# Side-chain replacements in a minibinder against RlpA

The target is the probable endolytic peptidoglycan transglycosylase RlpA from the Bacteroidota/Chlorobiota group.

Target sequence: MKPLLYLLSIISLFLFSSCARKITESGKASYYADKFQGRRTASGEIFRQRRMTAAHKTLPFGTKVRVTNLSNGRSIKVRINDRGPFVAGRIIDLSKKAARKLGMLNDGVVNVKVRYKK

Starting binder sequence: MTEYERFVLEFREWIRETGDREAAREFRRFLRRLAKGDVEEDTYYRELFYMMLKYMREYARRQ

Here is the predicted structure of the unmutated complex.
Amino acid sequence: MKPLLYLLSIISLFLFSSCARKITESGKASYYADKFQGRRTASGEIFRQRRMTAAHKTLPFGTKVRVTNLSNGRSIKVRINDRGPFVAGRIIDLSKKAARKLGMLNDGVVNVKVRYKK
Amino acid sequence: MTEYERFVLEFREWIRETGDREAAREFRRFLRRLAKGDVEEDTYYRELFYMMLKYMREYARRQ
Repeated sequence: MKPLLYLLSIISLFLFSSCARKITESGKASYYADKFQGRRTASGEIFRQRRMTAAHKTLPFGTKVRVTNLSNGRSIKVRINDRGPFVAGRIIDLSKKAARKLGMLNDGVVNVKVRYKK
Repeated sequence: MTEYERFVLEFREWIRETGDREAAREFRRFLRRLAKGDVEEDTYYRELFYMMLKYMREYARRQ
């Protein structure tokens, strides 16, 4: 019976660590100008304003992130398929569809939180 | 050094090393547009980045 209790004790140690893997980043978001429609992104994918995609400086392509607009509290999910932005203080560039759903088209640049699993 | 300054230096050096004449011509054209204010400031980093990708991908594909 002691071997089973030892095993249960070990398993419980690993259950705790799985909850601490989310990362949050704060900064400014913008969205792509229309002239980039049809351009090949850093991932090799063709950029489409109608897709729920974004650019990030370092996240692996295919990473899904949650973006929250701090001005209105709206949240969306986007997939990283490109690199950038390259402007100081900006942490993510959104497709126009993503920016519309986030309620930021008229603002142009908004403060956001970006959340993802590591 | 800003990301833009690094891209400019890296692309200049890459053009010099490869001898890519079309890349050199497009890069000079872009710099002239930038100097005249014909490139919007908030998009010129991405325009330059995509120019670099275009020529570097084409080069890699031919190797």

All structures and effects described here are predicted rather than measured, and real binding may differ.

## 1. Asparagine in place of Asp42

The starting design is the first reference, and each reference stands until a mutant improves on it. Binder Asp42 only grazes target Arg90. When asparagine is introduced here, predicted binding is greatly weakened. The mutant cannot be placed reliably on the target. Lost charge attraction may contribute, but so faint a contact explains little.

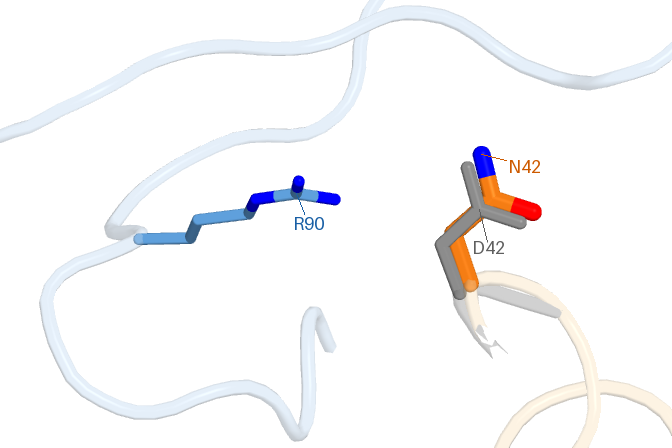
Asparagine (orange) in place of binder Asp42 (gray), overlaid on the reference pose near target Arg90 (blue). Dashes in these pictures mark polar contacts in a single prediction; some don't hold up in repeat predictions, and the text doesn't count them.

## 2. Leucine in place of Thr43, phenylalanine in place of Tyr50, arginine in place of Lys54

Binder Thr43 rests on target Phe36, while Lys54 has no lasting partner. Binder Tyr50 lies against target Phe36, Arg39 and Thr41 and hydrogen-bonds to Asp82. Following these replacements, the modelled complex is far less stable. No dependable arrangement emerges. Phenylalanine lacks the hydroxyl that bonds to Asp82, a plausible cause that this mutant does not isolate.

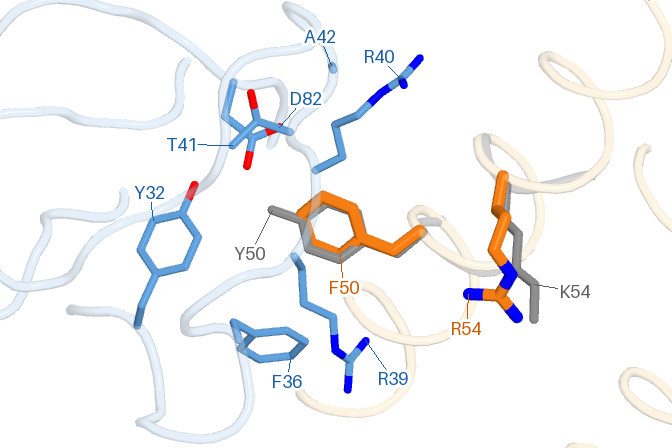
Binder replacements Phe50 and Arg54, overlaid on the reference pose near target Phe36, Arg39 and Asp82.

## 3. Glycine in place of Tyr45

Binder Tyr45 leans on target Phe86 and Val87. For glycine here, the model expects binding to fall sharply. The binder's position becomes uncertain, perhaps because nothing in this mutant makes up for the ring's hydrophobic contact.

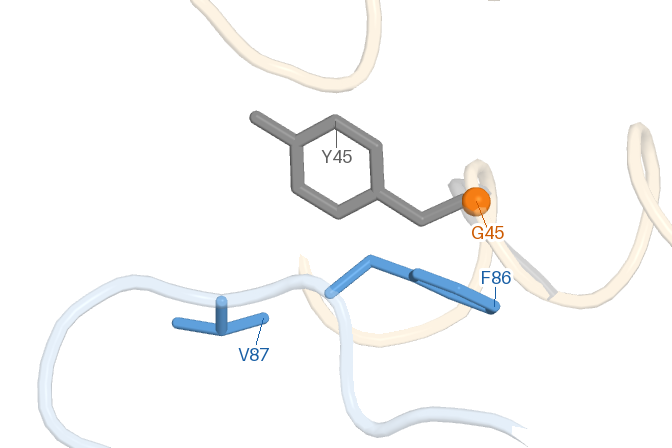
Glycine in place of Tyr45, overlaid on the reference pose near target Phe86 and Val87.

## 4. Methionine in place of Glu47, isoleucine in place of Phe49, asparagine in place of Arg57

Binder Glu47 forms a salt bridge with target Lys35 and touches Phe36. Binder Phe49 meets target Ala42, Arg83 and Phe86, and binder Arg57 bonds to the backbone of target Thr41 and Ala42, beside the like-charged Arg40. When these replacements enter the reference, predicted binding is much weaker. No clear pose remains, and the loss cannot be assigned to any one change.

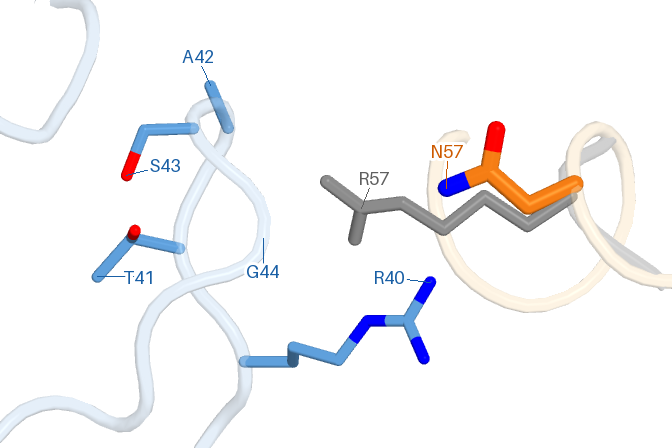
Asparagine in place of Arg57, overlaid on the reference pose near target Arg40, Thr41 and Ala42.

## 5. Histidine in place of Leu53

Binder Leu53 covers target Ala42. Following replacement with histidine, the predicted complex is much less stable. Its geometry is unresolved. A rigid, polar ring probably suits the alanine methyl group less well than leucine does.

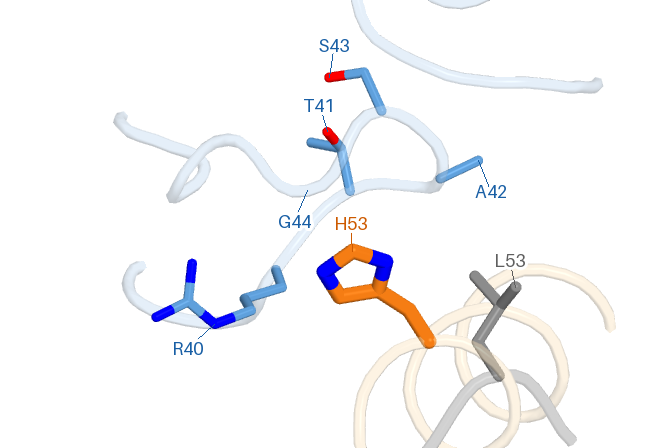
Histidine in place of Leu53, with target Arg40 through Gly44.

## 6. Tyrosine in place of Glu47

Binder Glu47 pairs with target Lys35 and lies against Phe36. For tyrosine here, the model expects a steep fall in binding. It finds no convincing placement. The likely cost is the salt bridge, which a bulky, neutral ring cannot form.

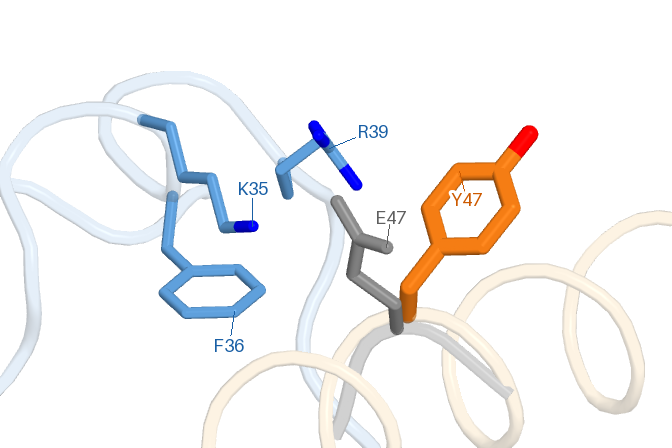
Tyrosine in place of Glu47, overlaid on the reference pose near target Lys35, Phe36 and Arg39.

## 7. Aspartate in place of Arg28 and Thr43, tyrosine in place of Phe49

Binder Arg28 makes no persistent contact, Thr43 touches target Phe36, and binder Phe49 sits among target Ala42, Arg83 and Phe86. When these replacements are introduced, predicted binding is weakened. The new contacts are uncertain. Added polarity at positions 43 and 49 may disturb packing, although neither change is tested alone.

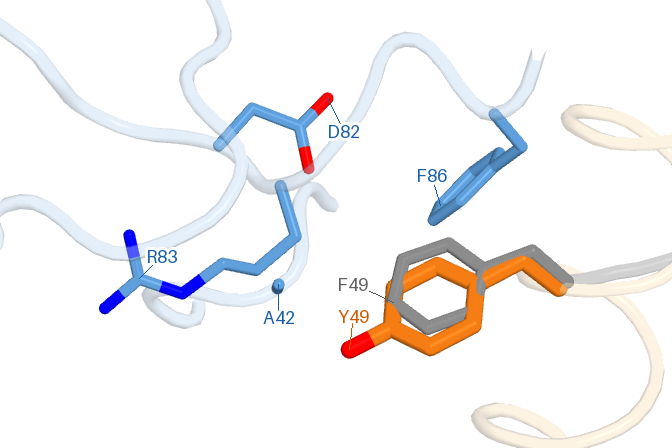
Tyrosine in place of Phe49, with target Ala42, Asp82, Arg83 and Phe86.

## 8. Leucine in place of Phe7, Glu47 and Phe49

Binder Phe7 and Phe49 both contact target Phe86, while binder Glu47 pairs with target Lys35. Following the change to leucines, the computed complex is far less stable. It has no well-defined pose. The missing charge, the smaller hydrophobic side chains or both could be responsible.

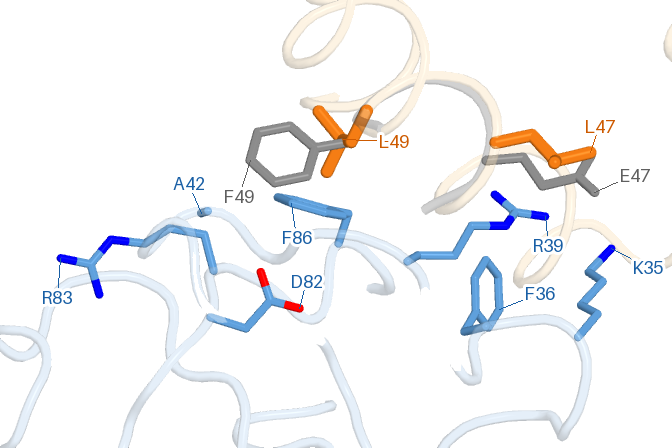
Leucine in place of Glu47 and Phe49, overlaid on the reference pose near target Lys35, Phe36 and Phe86.

## 9. Isoleucine in place of Arg46

Binder Arg46 forms salt bridges with target Asp82 and Asp93, bonds to the Arg83 backbone and lies against Tyr32 and Phe36. For isoleucine, binding is expected to drop sharply. The binder no longer settles in a definite position, presumably because a short, nonpolar side chain cannot sustain this polar network.

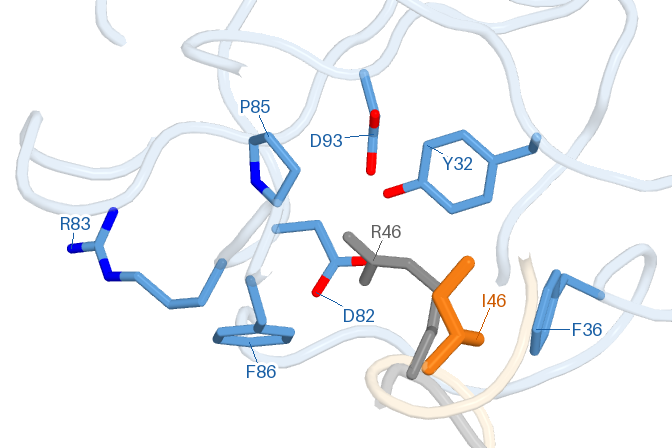
Isoleucine in place of Arg46, overlaid on the reference pose near target Tyr32, Asp82 and Asp93.

## 10. Alanine in place of Tyr45

Binder Tyr45 covers target Phe86 and Val87. When alanine is introduced, modelled binding is greatly weakened. No reliable pose results. As with glycine, removing the ring without other changes appears to leave its contacts uncompensated.

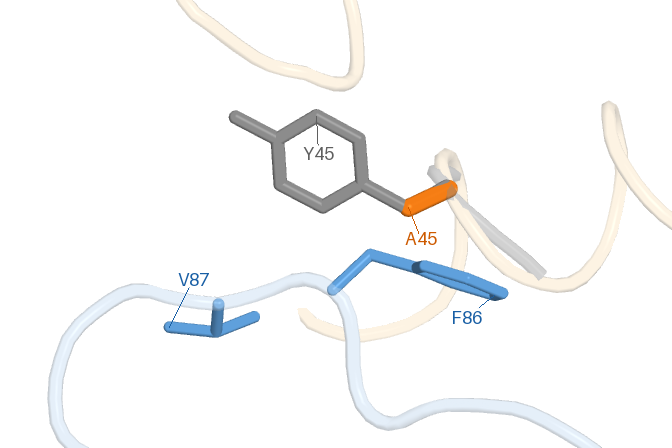
Alanine in place of Tyr45, overlaid on the reference pose near target Phe86 and Val87.

## 11. Methionine in place of Phe7, asparagine in place of Asp42, glycine in place of Tyr45

Binder Phe7 touches target Phe86, binder Asp42 grazes target Arg90, and binder Tyr45 rests on target Phe86 and Val87. Following these replacements, the predicted complex is far more stable, and this mutant becomes the reference.

Met7 keeps the contact with Phe86, while Asn42 and Gly45 only brush Arg90 and Phe86, respectively. These contacts do not explain the gain. Asn42 and Gly45 are each harmful alone and Met7 is not tested alone, so the credit belongs to the combination. Possibly the reduced bulk and the neutral amide together let the target loop around Phe86 fit better.

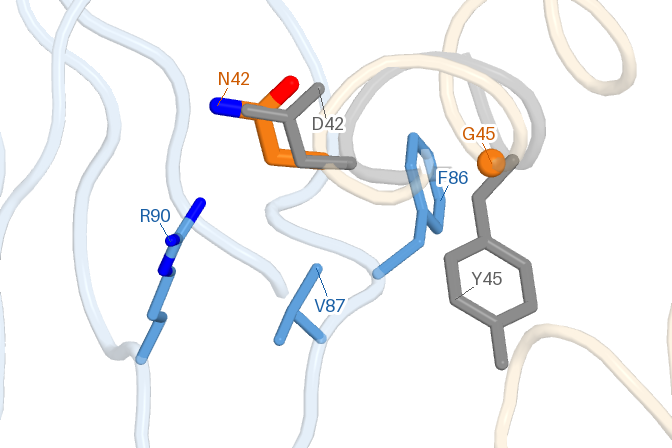
Binder replacements Asn42 and Gly45, with target Phe86, Val87 and Arg90.

## 12. Glutamate in place of Arg46

Binder Arg46 retains its partners, including target Asp82 and Asp93, and now also touches Phe86. For glutamate, the model expects binding to fall steeply. No trustworthy placement is found. The reversed charge probably turns attraction to the aspartates into repulsion.

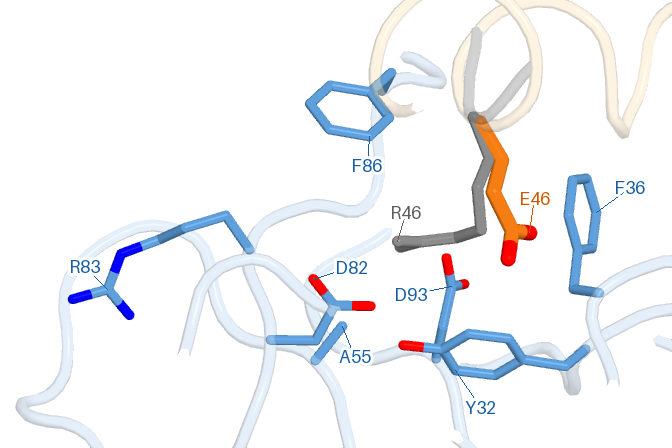
Glutamate in place of Arg46, overlaid on the reference pose near target Asp82, Arg83 and Asp93.

## 13. Glutamate in place of Val39

Val39 lies in a binder loop and has no regular target partner. When glutamate is introduced, predicted binding improves, and the replacement is carried forward.

Glu39 forms a salt bridge with target Lys35. Nearby, binder Glu40 pairs with target Arg90, binder Glu41 meets target Val87, and binder Asn42 bonds to the backbone of target Phe86. Binder Thr43 gives up contacts with Lys35, and binder Arg57 is no longer close to the positive charge of target Arg40. The new charge pair may help seat the whole loop.

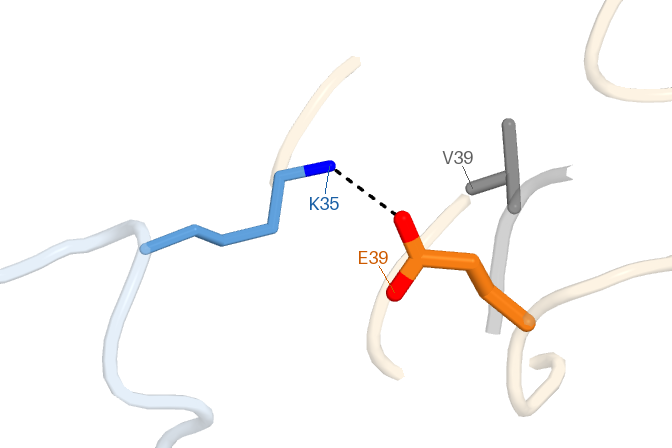
Glutamate in place of Val39 near target Lys35, with the previous binder overlaid on the new pose.

## 14. Methionine in place of Asn42

Binder Asn42 hydrogen-bonds to target Asp93 and the Phe86 backbone, and touches Val87. Following replacement with methionine, the modelled complex is much less stable. Its arrangement is uncertain. The longer, nonpolar side chain probably cannot stand in for the amide's hydrogen bonding.

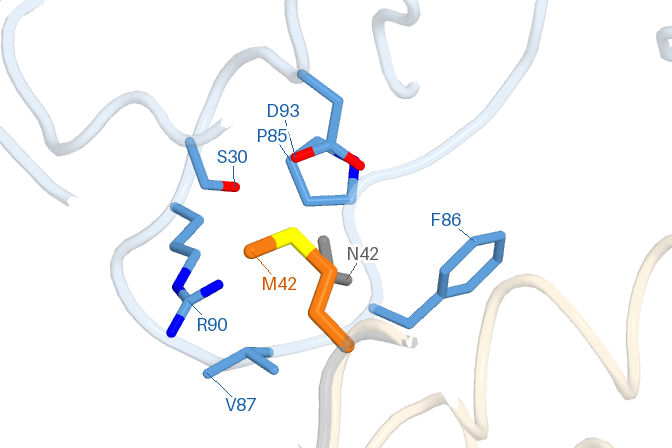
Methionine in place of Asn42, overlaid on the reference pose near target Phe86, Val87 and Asp93.

## 15. Alanine in place of Gly45

Binder Gly45 makes only glancing contact with target Phe86. For alanine, the model expects a large fall in binding. Ala45 also just grazes Phe86, but the binder shifts: its Arg46 leaves Phe86, and its Arg57 loses the backbone bonds to target Thr41 and Ala42. Although alanine usually favors helices, this arrangement seems to leave no room for a methyl group.

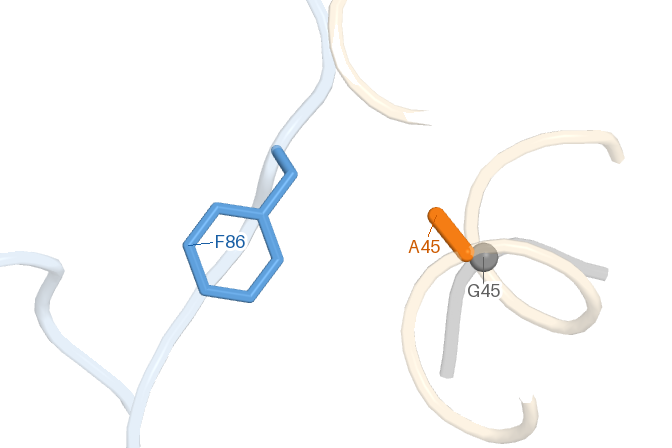
Alanine in place of Gly45, with target Phe86.

## 16. Glutamate in place of Arg6, arginine in place of Glu39, lysine in place of Arg46

Binder Arg6 has no stable contact, Glu39 pairs with target Lys35, and binder Arg46 bridges target Asp82 and Asp93. When these replacements are introduced, predicted binding is severely weakened. No definite pose emerges. Arg39 may repel Lys35, and lysine lacks arginine's broad hydrogen-bonding group, but the effects cannot be separated.

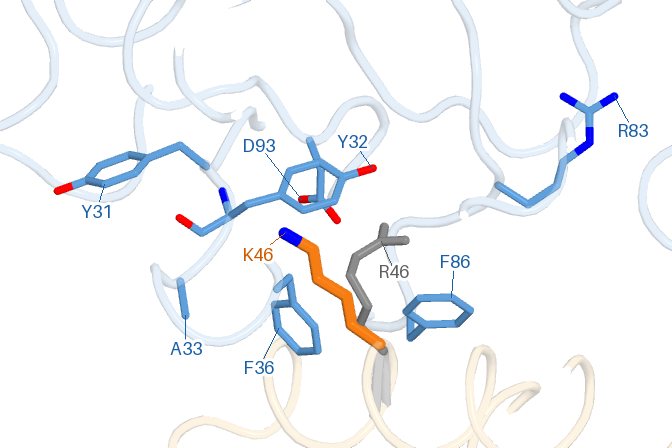
Lysine in place of Arg46, overlaid on the reference pose near target Tyr32, Phe36 and Asp93.

## 17. Glutamine in place of Glu17

Glu17, in the binder's first helix, does not consistently touch the target. Following replacement with glutamine, the predicted complex is about equally stable, so the reference stands. Gln17 likewise has no steady partner, which probably explains the tolerance. Binder Arg57 again approaches target Arg40, at no evident cost.

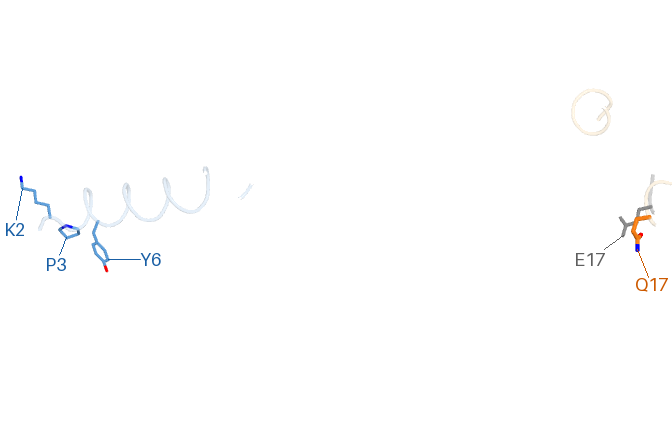
Glutamine in place of Glu17, with target Lys2, Pro3 and Tyr6.

## 18. Leucine in place of Tyr4

Binder Tyr4 lightly touches target Phe86. For leucine, the model expects binding to rise, and this mutant becomes the reference. Leu4 remains just as peripheral. Elsewhere, binder Arg46 gains a hydrogen bond to target Tyr32, while binder Arg57 loses its bond to the backbone of target Thr41. The benefit may be indirect, since the local contacts do not account for it.

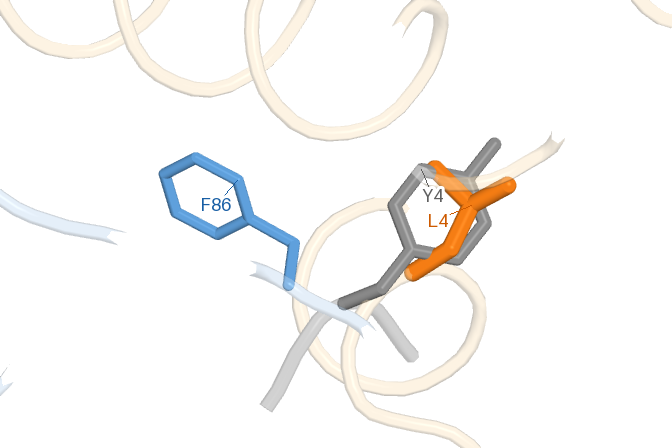
Leucine in place of Tyr4, with target Phe86.

## 19. Lysine in place of Leu4, tyrosine in place of Arg46, glutamine in place of Tyr50

Binder Leu4 skims target Phe86. Binder Arg46 and Tyr50 both engage target Phe36 and Asp82, with the arginine also bonding to Tyr32, Arg83 and Asp93. When these replacements are introduced, computed binding is far weaker. The mutant cannot be positioned with confidence. Disruption around Asp82 is a likely cause, consistent with the other Arg46 mutants, though not isolated here.

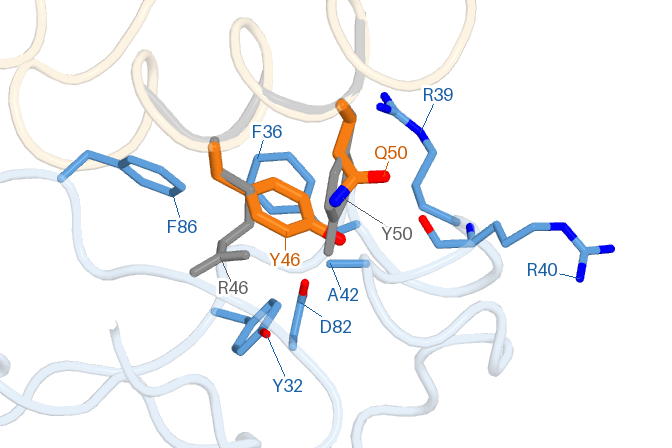
Binder replacements Tyr46 and Gln50, overlaid on the reference pose near target Tyr32, Phe36 and Asp82.

## Final design and preferences of the target

Mutant 18 is the best design, with a confidently modelled interface and much better predicted binding than the start. It carries Leu4, Met7, Glu39, Asn42 and Gly45.

Final binder sequence: MTELERMVLEFREWIRETGDREAAREFRRFLRRLAKGDEEENTYGRELFYMMLKYMREYARRQ

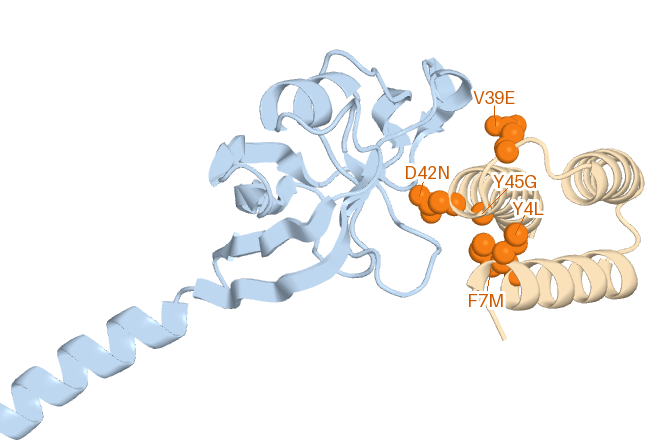
The final complex, with the target pale blue, the binder pale orange and side chains that differ from the start as orange spheres.

The predictions favor an interface carried by the binder's third helix and centered on Arg46, which reaches target Asp82 and Asp93 amid aromatic side chains. Every mutant lacking this arginine fares far worse. They also favor glutamates at binder positions 39 and 47, facing target Lys35, and leucine at binder position 53, over target Ala42. Binder Phe49 supplies aromatic packing and Tyr50 a hydroxyl for target Asp82, so both appear worth keeping, although neither is varied alone.

Around target Phe86, the preferred binder residues come as a set: a flexible methionine at 7, a hydrogen-bonding asparagine at 42 and glycine at 45, with leucine at 4 adding a further gain. The predictions disfavor introducing Asn42 or Gly45 alone, enlarging either once the set is in place, and removing or reversing the charges that complement the target's lysine and aspartates.